# Reading the interface of a minibinder against a VRR-NUC domain protein

The starting design was a helical minibinder of 94 residues, modelled with its first two helices lying against a VRR-NUC domain protein and its third reaching a target loop.

Target sequence: MKESYIVKAILKHLKRVPGCFCWKEHGGMYGTAGIPDIIACIGGRFFAFEVKTERGRATKLQEATLRKILAAGGMASVVRSVADVQAVIEDALHRDKDCKGTIHKKEEIPDELDERI

Starting binder: GEEERKELEFRKEATRNFNAFAEKALELYKKAESEEYQEKLEEMAAVFFGILIVGMIEGKEAGKKLAKKYAKEMDPNDEDYRELFEDADRVLNQ

The two are predicted to dock like this:
Amino acid sequence: MKESYIVKAILKHLKRVPGCFCWKEHGGMYGTAGIPDIIACIGGRFFAFEVKTERGRATKLQEATLRKILAAGGMASVVRSVADVQAVIEDALHRDKDCKGTIHKKEEIPDELDERI
Amino acid sequence: GEEERKELEFRKEATRNFNAFAEKALELYKKAESEEYQEKLEEMAAVFFGILIVGMIEGKEAGKKLAKKYAKEMDPNDEDYRELFEDADRVLNQ
């Protein structure tokens, strides 16, 4: 299956995700090998997906870009399918729940149990 | 040390500005009166993200060079693009 078909399938899926704004990057057009194929913003967080076929590999520049995005607080991953994208989004929603509180779950309103000891 | 701290601060600033742009773009996208306007918003997002990511990967001067290239290709009287390039320049000059 061509990479372009996977990209189109992922974009089609993302456009149906509530609160998702997404687009395809034209990486080669800018002369930079490190630009991820798909960018999405969901729930005030950005996601970058480098799309590869089953046998494809991210280049060193693509991996470095993904790591810089992760370090800046975005979500970044190499993906090979819509299912991979769904997993990344679901995992981010899990961590977003922890990060939004600045207080861990055991310290919020149910965490009043800990403070009322 | 100091240069690594400045680089991290730049990446955080760039990410914050991109996320703010994308949130505004989503609101406008939902209200868009035409597919042409929706496509313009996608193009603007690609341009803004492209400039900032090149800045983070290749360095601020490379990002500025890309921004100048885009500015020459866009309508100079388009207020949306003018604001976009001003925001990119502000972030890149951190």
């Amino acid at each position: 299956m061509k990479e372009s078909y996977i990209v189109k399938a992922i974009l089609k899926h993302l456009k149906r995700v509530p609160g998702c704004f997404c687009w395809k990057e034209h990486g080669g057009m800018y002369g930079t090998a490190g630009i991820p194929d798909i960018i999405a913003c969901i729930g005030g967080r950005f996601f970058a997906f480098e799309v590869k076929t089953e046998r494809g590999r991210a280049t060193k520049l693509q991996e470095a870009t993904l790591r810089k995005i992760l370090a800046a607080g975005g979500m970044a991953s190499v993906v090979r399918s819509v299912a991979d994208v769904q997993a990344v989004i679901e995992d981010a929603l899990h961590r977003d729940k922890d990060c939004k509180g600045t207080i861990h779950k055991k310290e919020e309103i149910p965490d009043e149990l800990d403070e009322r000891i | 040390g100091e240069e690594e701290r400045k680089e991290l601060e730049f990446r955080k600033e760039a990410t914050r500005n991109f996320n703010a742009f994308a949130e505004k773009a989503l609101e406008l996208y939902k209200k868009a009166e035409s597919e042409e306007y929706q496509e313009k918003l996608e193009e603007m997002a690609a341009v803004f993200f492209g400039i900032l990511i090149v800045g983070m990967i290749e360095g601020k001067e490379a990002g500025k060079k890309l921004a100048k290239k885009y500015a020459k290709e866009m309508d100079p009287n388009d207020e949306d693009y003018r604001e976009l390039f001003e925001d990119a320049d502000r972030v890149l000059n951190q």

Binder Ala25, Leu26, Tyr29 and Ala45 gathered around Phe21 on a target strand, while binder Phe18 and Phe49 shared a hydrophobic patch formed by target Trp23, Ile39 and Phe46. Binder Glu42 made a salt bridge with target Lys15, and helix 3 met target Tyr30. All structures and binding effects described here were computed rather than measured. Each mutant was built on the best design so far, called the baseline, and compared with it.

## 1. A45F

A45F ranked worse than the starting design and was dropped. In helix 2, Ala45 had fitted against target Phe21 and Trp23. Phenylalanine kept only Phe21, and binder Phe49 lost target Ile39 and Phe46. Despite gains elsewhere, the ring was probably too bulky for this close approach.

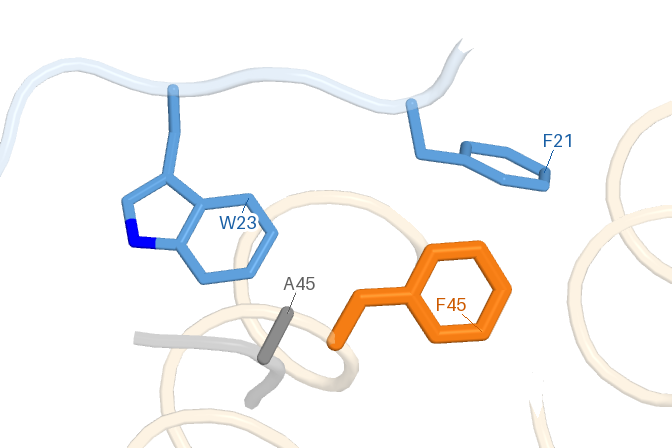
A45F beside target Phe21 and Trp23, with the old side chain gray, the new one orange and target residues blue. Here and below, any dashes link polar atoms that lie close in one sampled model; the text counts only contacts that most of the models share.

## 2. I53L

I53L was expected to enhance affinity and became the baseline. Both side chains at this helix 2 position touched target Ile35 and Ile69. Elsewhere, binder Asn19 gained a hydrogen bond to the backbone of target Gly44 and binder Arg11 reached target Ala72, while binder Ile57 left target Thr65. Leucine suits helices better than isoleucine and may have let the binder settle more comfortably.

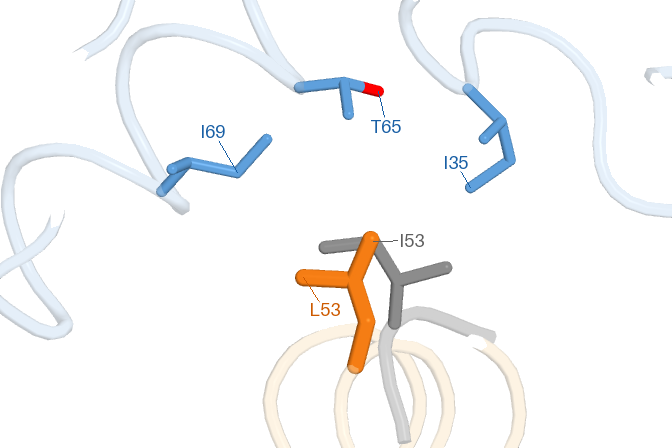
I53L with target Ile35, Thr65 and Ile69.

## 3. R11F/F18Q

The helix 1 pair R11F/F18Q ranked far worse and was discarded. Position 11 traded target Ala72 for Lys68. Phe18 had rested against target Trp23 and Phe46, whereas glutamine only grazed Phe46. A polar amide on that hydrophobic patch is a plausible cause, but neither mutation was tested alone.

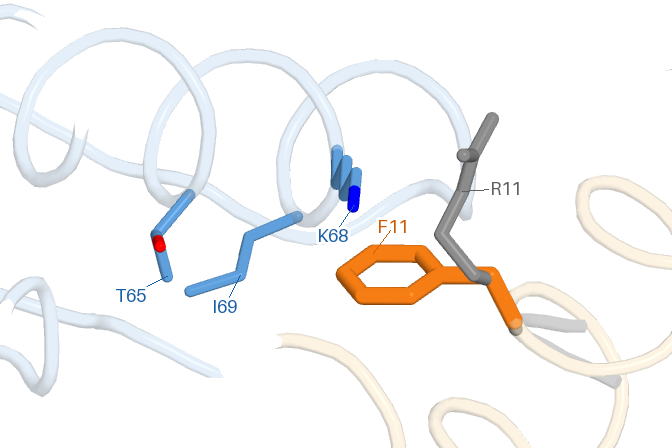
R11F near target Thr65, Lys68 and Ile69, with the old binder laid onto the new pose.

## 4. L26K

A large reduction in affinity was predicted for L26K, so leucine stayed. From helix 1, Leu26 had covered target Gly19, Cys20 and Phe21. Lysine found no lasting partner, the pose shifted, and the same helix lost contacts with target Gly44, Phe46 and Ala72. This suggests that the leucine served as a hydrophobic anchor.

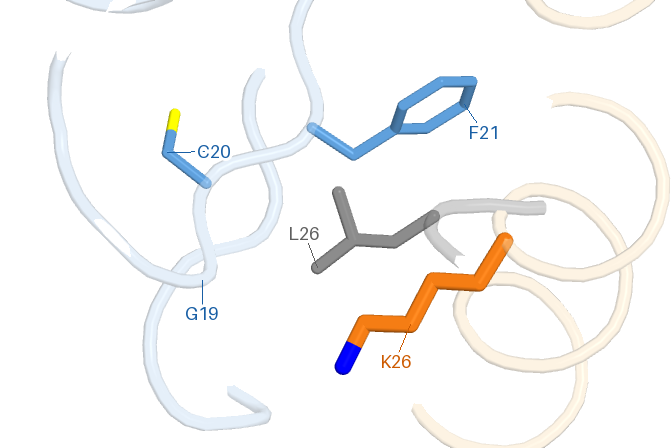
L26K with target Gly19, Cys20 and Phe21.

## 5. R11G

R11G ranked better and was carried forward. Arginine had leaned on target Ala72, which glycine hardly reached. Binder Leu8, Phe18 and Leu53 gained target Ala71, Ile39 and Thr65, respectively, although some other contacts lapsed. Removing a long, positive side chain near target Lys68 may have eased the approach of helix 1.

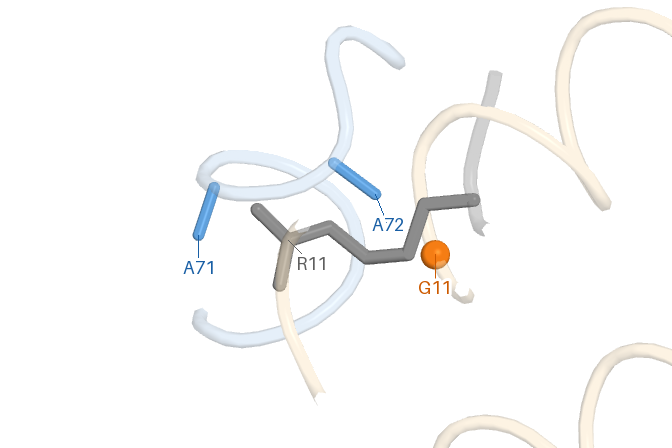
R11G beside target Ala71 and Ala72.

## 6. T15I

T15I left the ranking essentially unchanged and was not kept. In helix 1, Thr15 had touched target Phe46 and hydrogen-bonded to the backbone of target Ala72. Isoleucine made nonpolar contact with both, perhaps offsetting the lost bond.

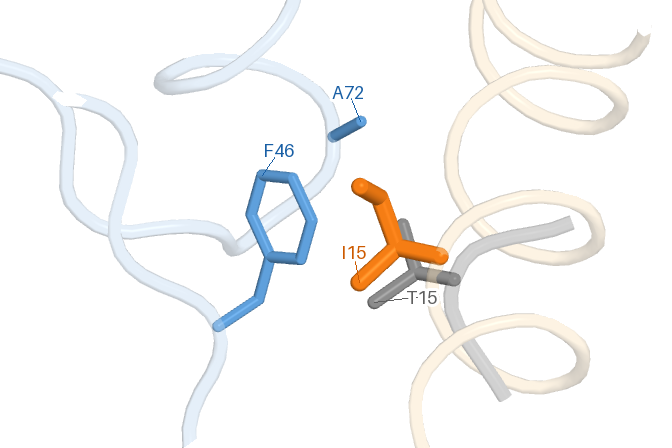
T15I with target Phe46 and Ala72.

## 7. A46Y

A46Y was expected to reduce affinity sharply, and the baseline stood. Ala46 in helix 2 had only brushed target Trp23 and Glu25. Tyrosine pressed against both and against target His26, bonding to its backbone. However, binder Thr15 lost target Phe46, and binder Tyr70 moved from target Tyr30 to Met29. Making room for the ring apparently disturbed the wider fit.

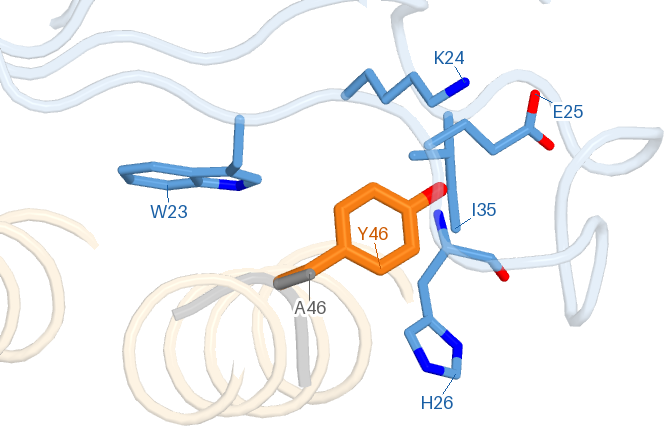
A46Y among target Trp23, Lys24, Glu25, His26 and Ile35.

## 8. V54Y/E73D

Together, V54Y/E73D ranked worse and were set aside. Tyrosine in helix 2 made fuller contact with target Thr32 than valine had, but binder Phe18 lost target Ile39. Position 73 in helix 3 had no stable target contact in either form. The cost could reflect tyrosine's bulk, aspartate's poorer helix propensity, or both.

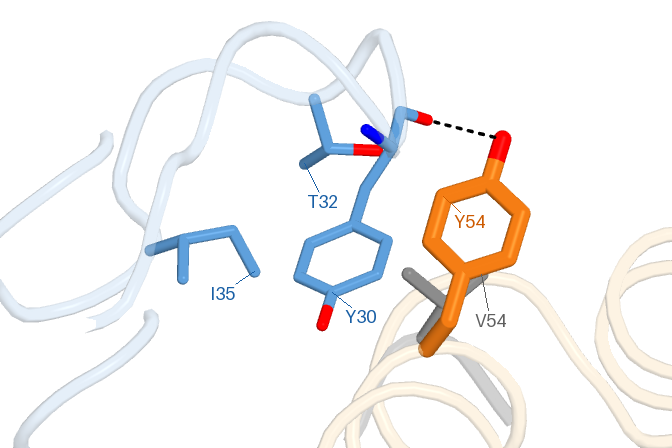
V54Y with target Tyr30, Thr32 and Ile35.

## 9. I57V/Y70L

Predicted affinity rose with I57V/Y70L, and both mutations joined the baseline. Valine in helix 2 met target Thr65, and leucine in helix 3 met target Tyr30, just as their larger predecessors had. The contacts did not explain the gain or show which mutation supplied it.

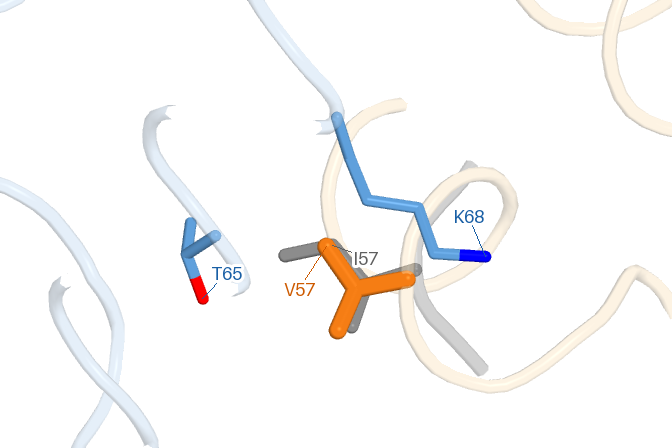
I57V beside target Thr65 and Lys68.

## 10. T15E

T15E ranked worse, leaving threonine in place. Glutamate retained contact with target Phe46 and exchanged the hydrogen bond to target Ala72 for bonds to the backbone of target Gly73 and Gly74. These may not have repaid the cost of drawing a charged group partly out of water.

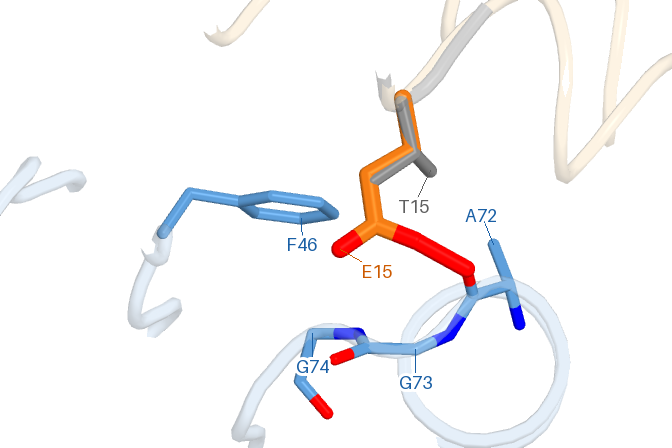
T15E with target Phe46, Ala72, Gly73 and Gly74.

## 11. Y29K

Y29K was expected to reduce affinity and was rejected. Like the tyrosine it replaced in helix 1, lysine lay against target Phe21, but it also brought a positive charge close to target Lys15. Binder Glu42 lost target Trp23 as well. Repulsion and the loss of aromatic packing are both likely contributors.

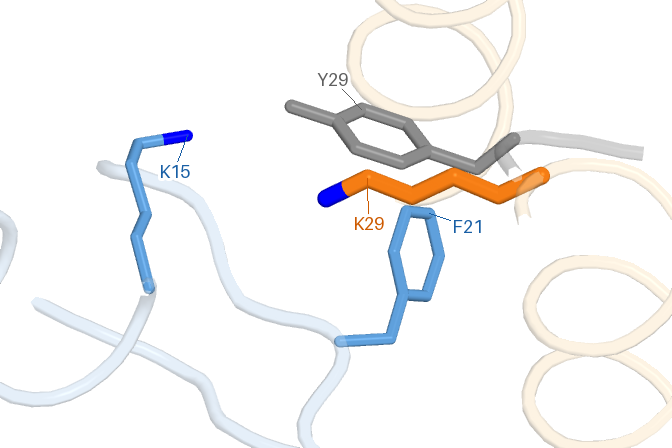
Y29K near target Lys15 and Phe21.

## 12. G50M

G50M ranked about level with the baseline, which kept its glycine. Gly50 in helix 2 had skimmed target Glu25 and Tyr30, while methionine lay against target Tyr30 and Ile35. There seemed to be room for a flexible side chain, but little reward for filling it.

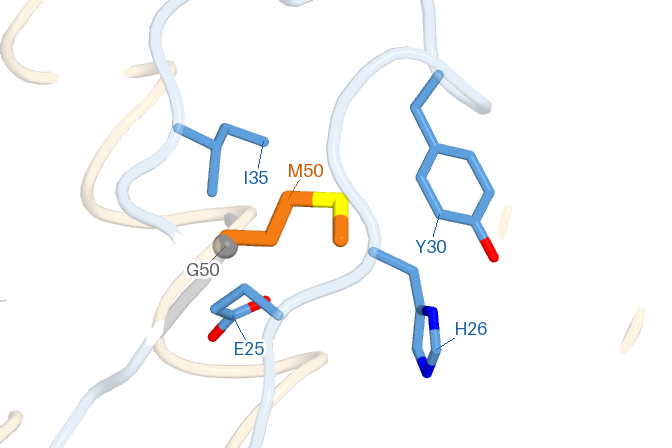
G50M with target Glu25, His26, Tyr30 and Ile35.

## 13. E7L

Lower affinity was predicted for E7L, so it was not adopted. Glu7 in helix 1 had formed a salt bridge with target Lys68, and leucine offered no steady contact in return. Binder Phe18 also lost target Cys41, and binder Phe49 lost target Glu25. The charge pair may have helped position this baseline.

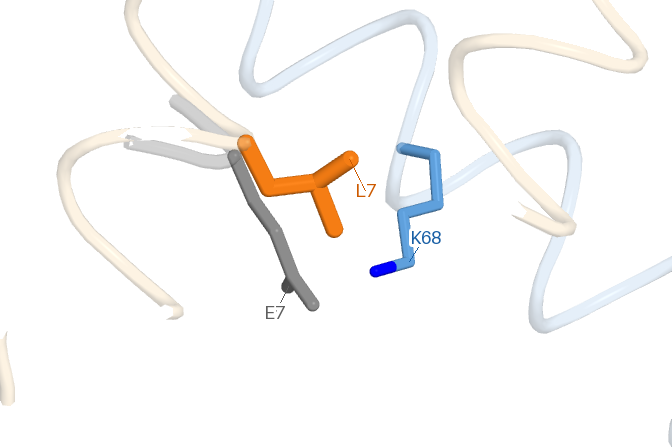
E7L beside target Lys68.

## 14. F18I

F18I ranked better and became the baseline. Phenylalanine had spanned target Trp23, Ile39, Cys41 and Phe46. Isoleucine kept only Phe46, while binder Ala22 gained target Trp23. A smaller side chain may have seated helix 1 better while remaining hydrophobic, unlike the earlier glutamine.

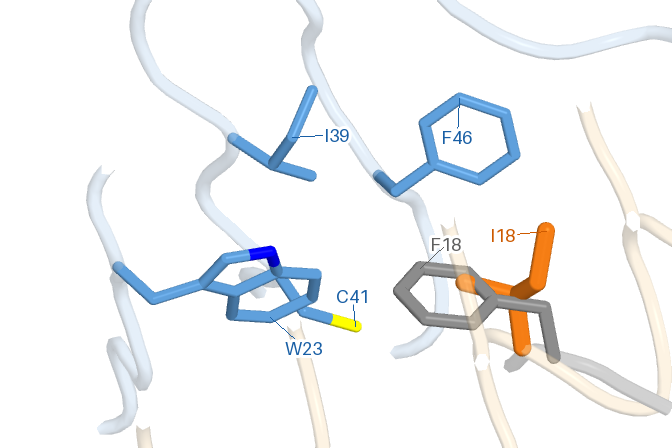
F18I with target Trp23, Ile39, Cys41 and Phe46.

## 15. A22Y

With A22Y the design ranked far worse, and alanine was retained. Ala22 in helix 1 had sat against target Trp23 and Cys41, and tyrosine added target Ile39 and Phe46. The contacts alone did not account for the drop, though crowding in an alanine-sized space is a reasonable guess.

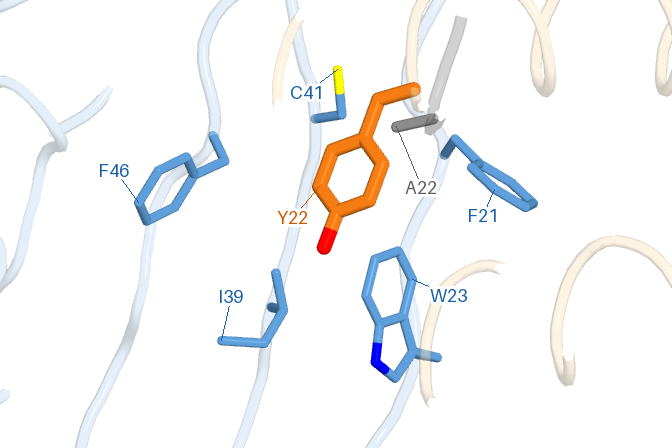
A22Y among target Phe21, Trp23, Ile39, Cys41 and Phe46.

## 16. F49S

F49S was expected to enhance affinity and was kept. Phe49 in helix 2 had covered target Trp23, Glu25, Ile39 and Phe46. Serine stayed against Trp23 and hydrogen-bonded to both it and Glu25, while binder Ile18 and Asn19 reached target Trp23 and Phe46, respectively. Satisfying the polar groups beside the patch apparently outweighed the losses, which included the salt bridge from binder Glu7 and the hydrogen bond from binder Thr15.

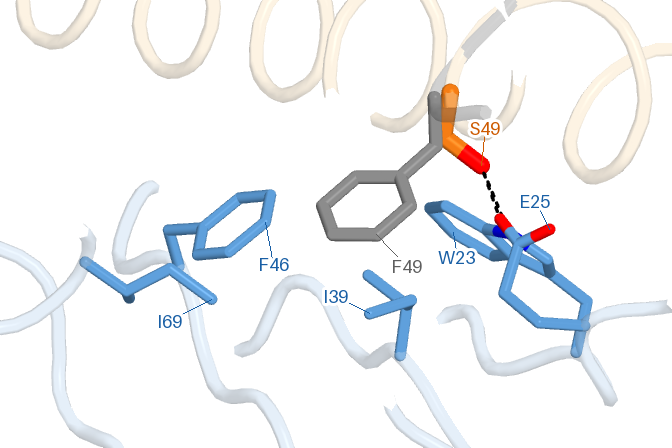
F49S with target Trp23, Glu25, Ile39, Phe46 and Ile69.

## 17. T15A

T15A made no appreciable difference to the ranking, so threonine remained. Alanine gave up threonine's contact with target Phe46 and only grazed target Ala72, suggesting that this position contributed little.

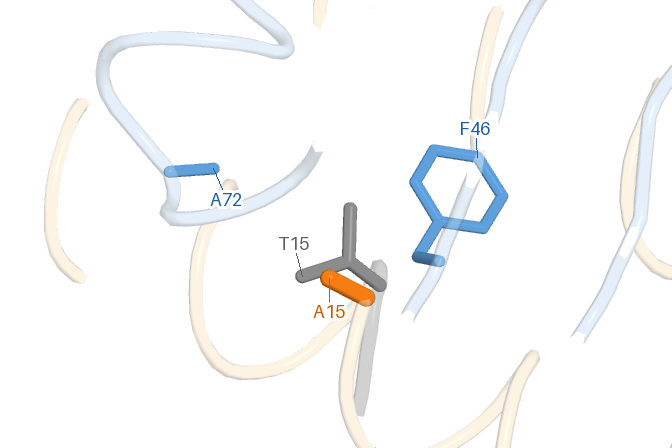
T15A beside target Phe46 and Ala72.

## The resulting design

The best design was mutant 16, which carried R11G/F18I/F49S/I53L/I57V/Y70L. It ranked far better than the start, and its interface was predicted with confidence.

Final binder: GEEERKELEFGKEATRNINAFAEKALELYKKAESEEYQEKLEEMAAVFSGILLVGMVEGKEAGKKLAKKLAKEMDPNDEDYRELFEDADRVLNQ

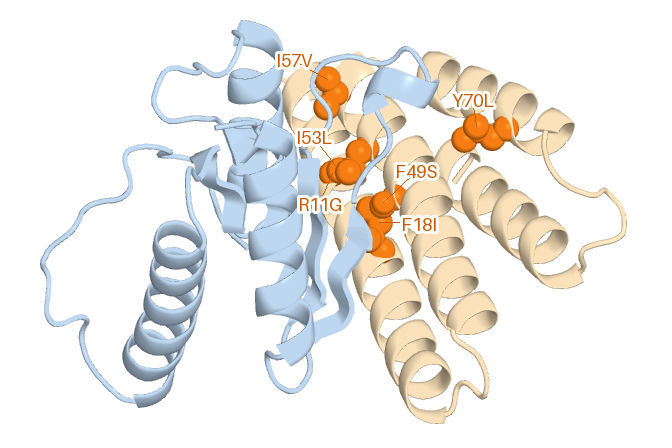
The final complex, with the target pale blue, the binder pale orange and side chains that differ from the start as orange spheres.

## What this target wants from a binder

The predictions favored hydrophobic cover for target Phe21 from binder Leu26 and Tyr29, with binder Glu42 pairing with target Lys15 nearby. Around target Trp23 and Phe46, they favored modest side chains: alanine at binder positions 22, 45 and 46, isoleucine at 18, and a serine at 49 that could hydrogen-bond to target Trp23 and Glu25.

Binder Leu53 suited target Ile35, Ile39 and Ile69, and glycine was preferred to arginine at binder position 11. Binder Val57 and Leu70, facing target Thr65 and Tyr30, were supported only as a pair. Binder positions 15 and 50 tolerated the uncharged replacements tried.

The predictions disfavored aromatic rings at binder positions 22, 45 and 46, even when they added contacts, as well as lysine at 26 or 29 and glutamate at 15. Glutamate ranked above leucine at binder position 7, although its salt bridge was absent from the final model.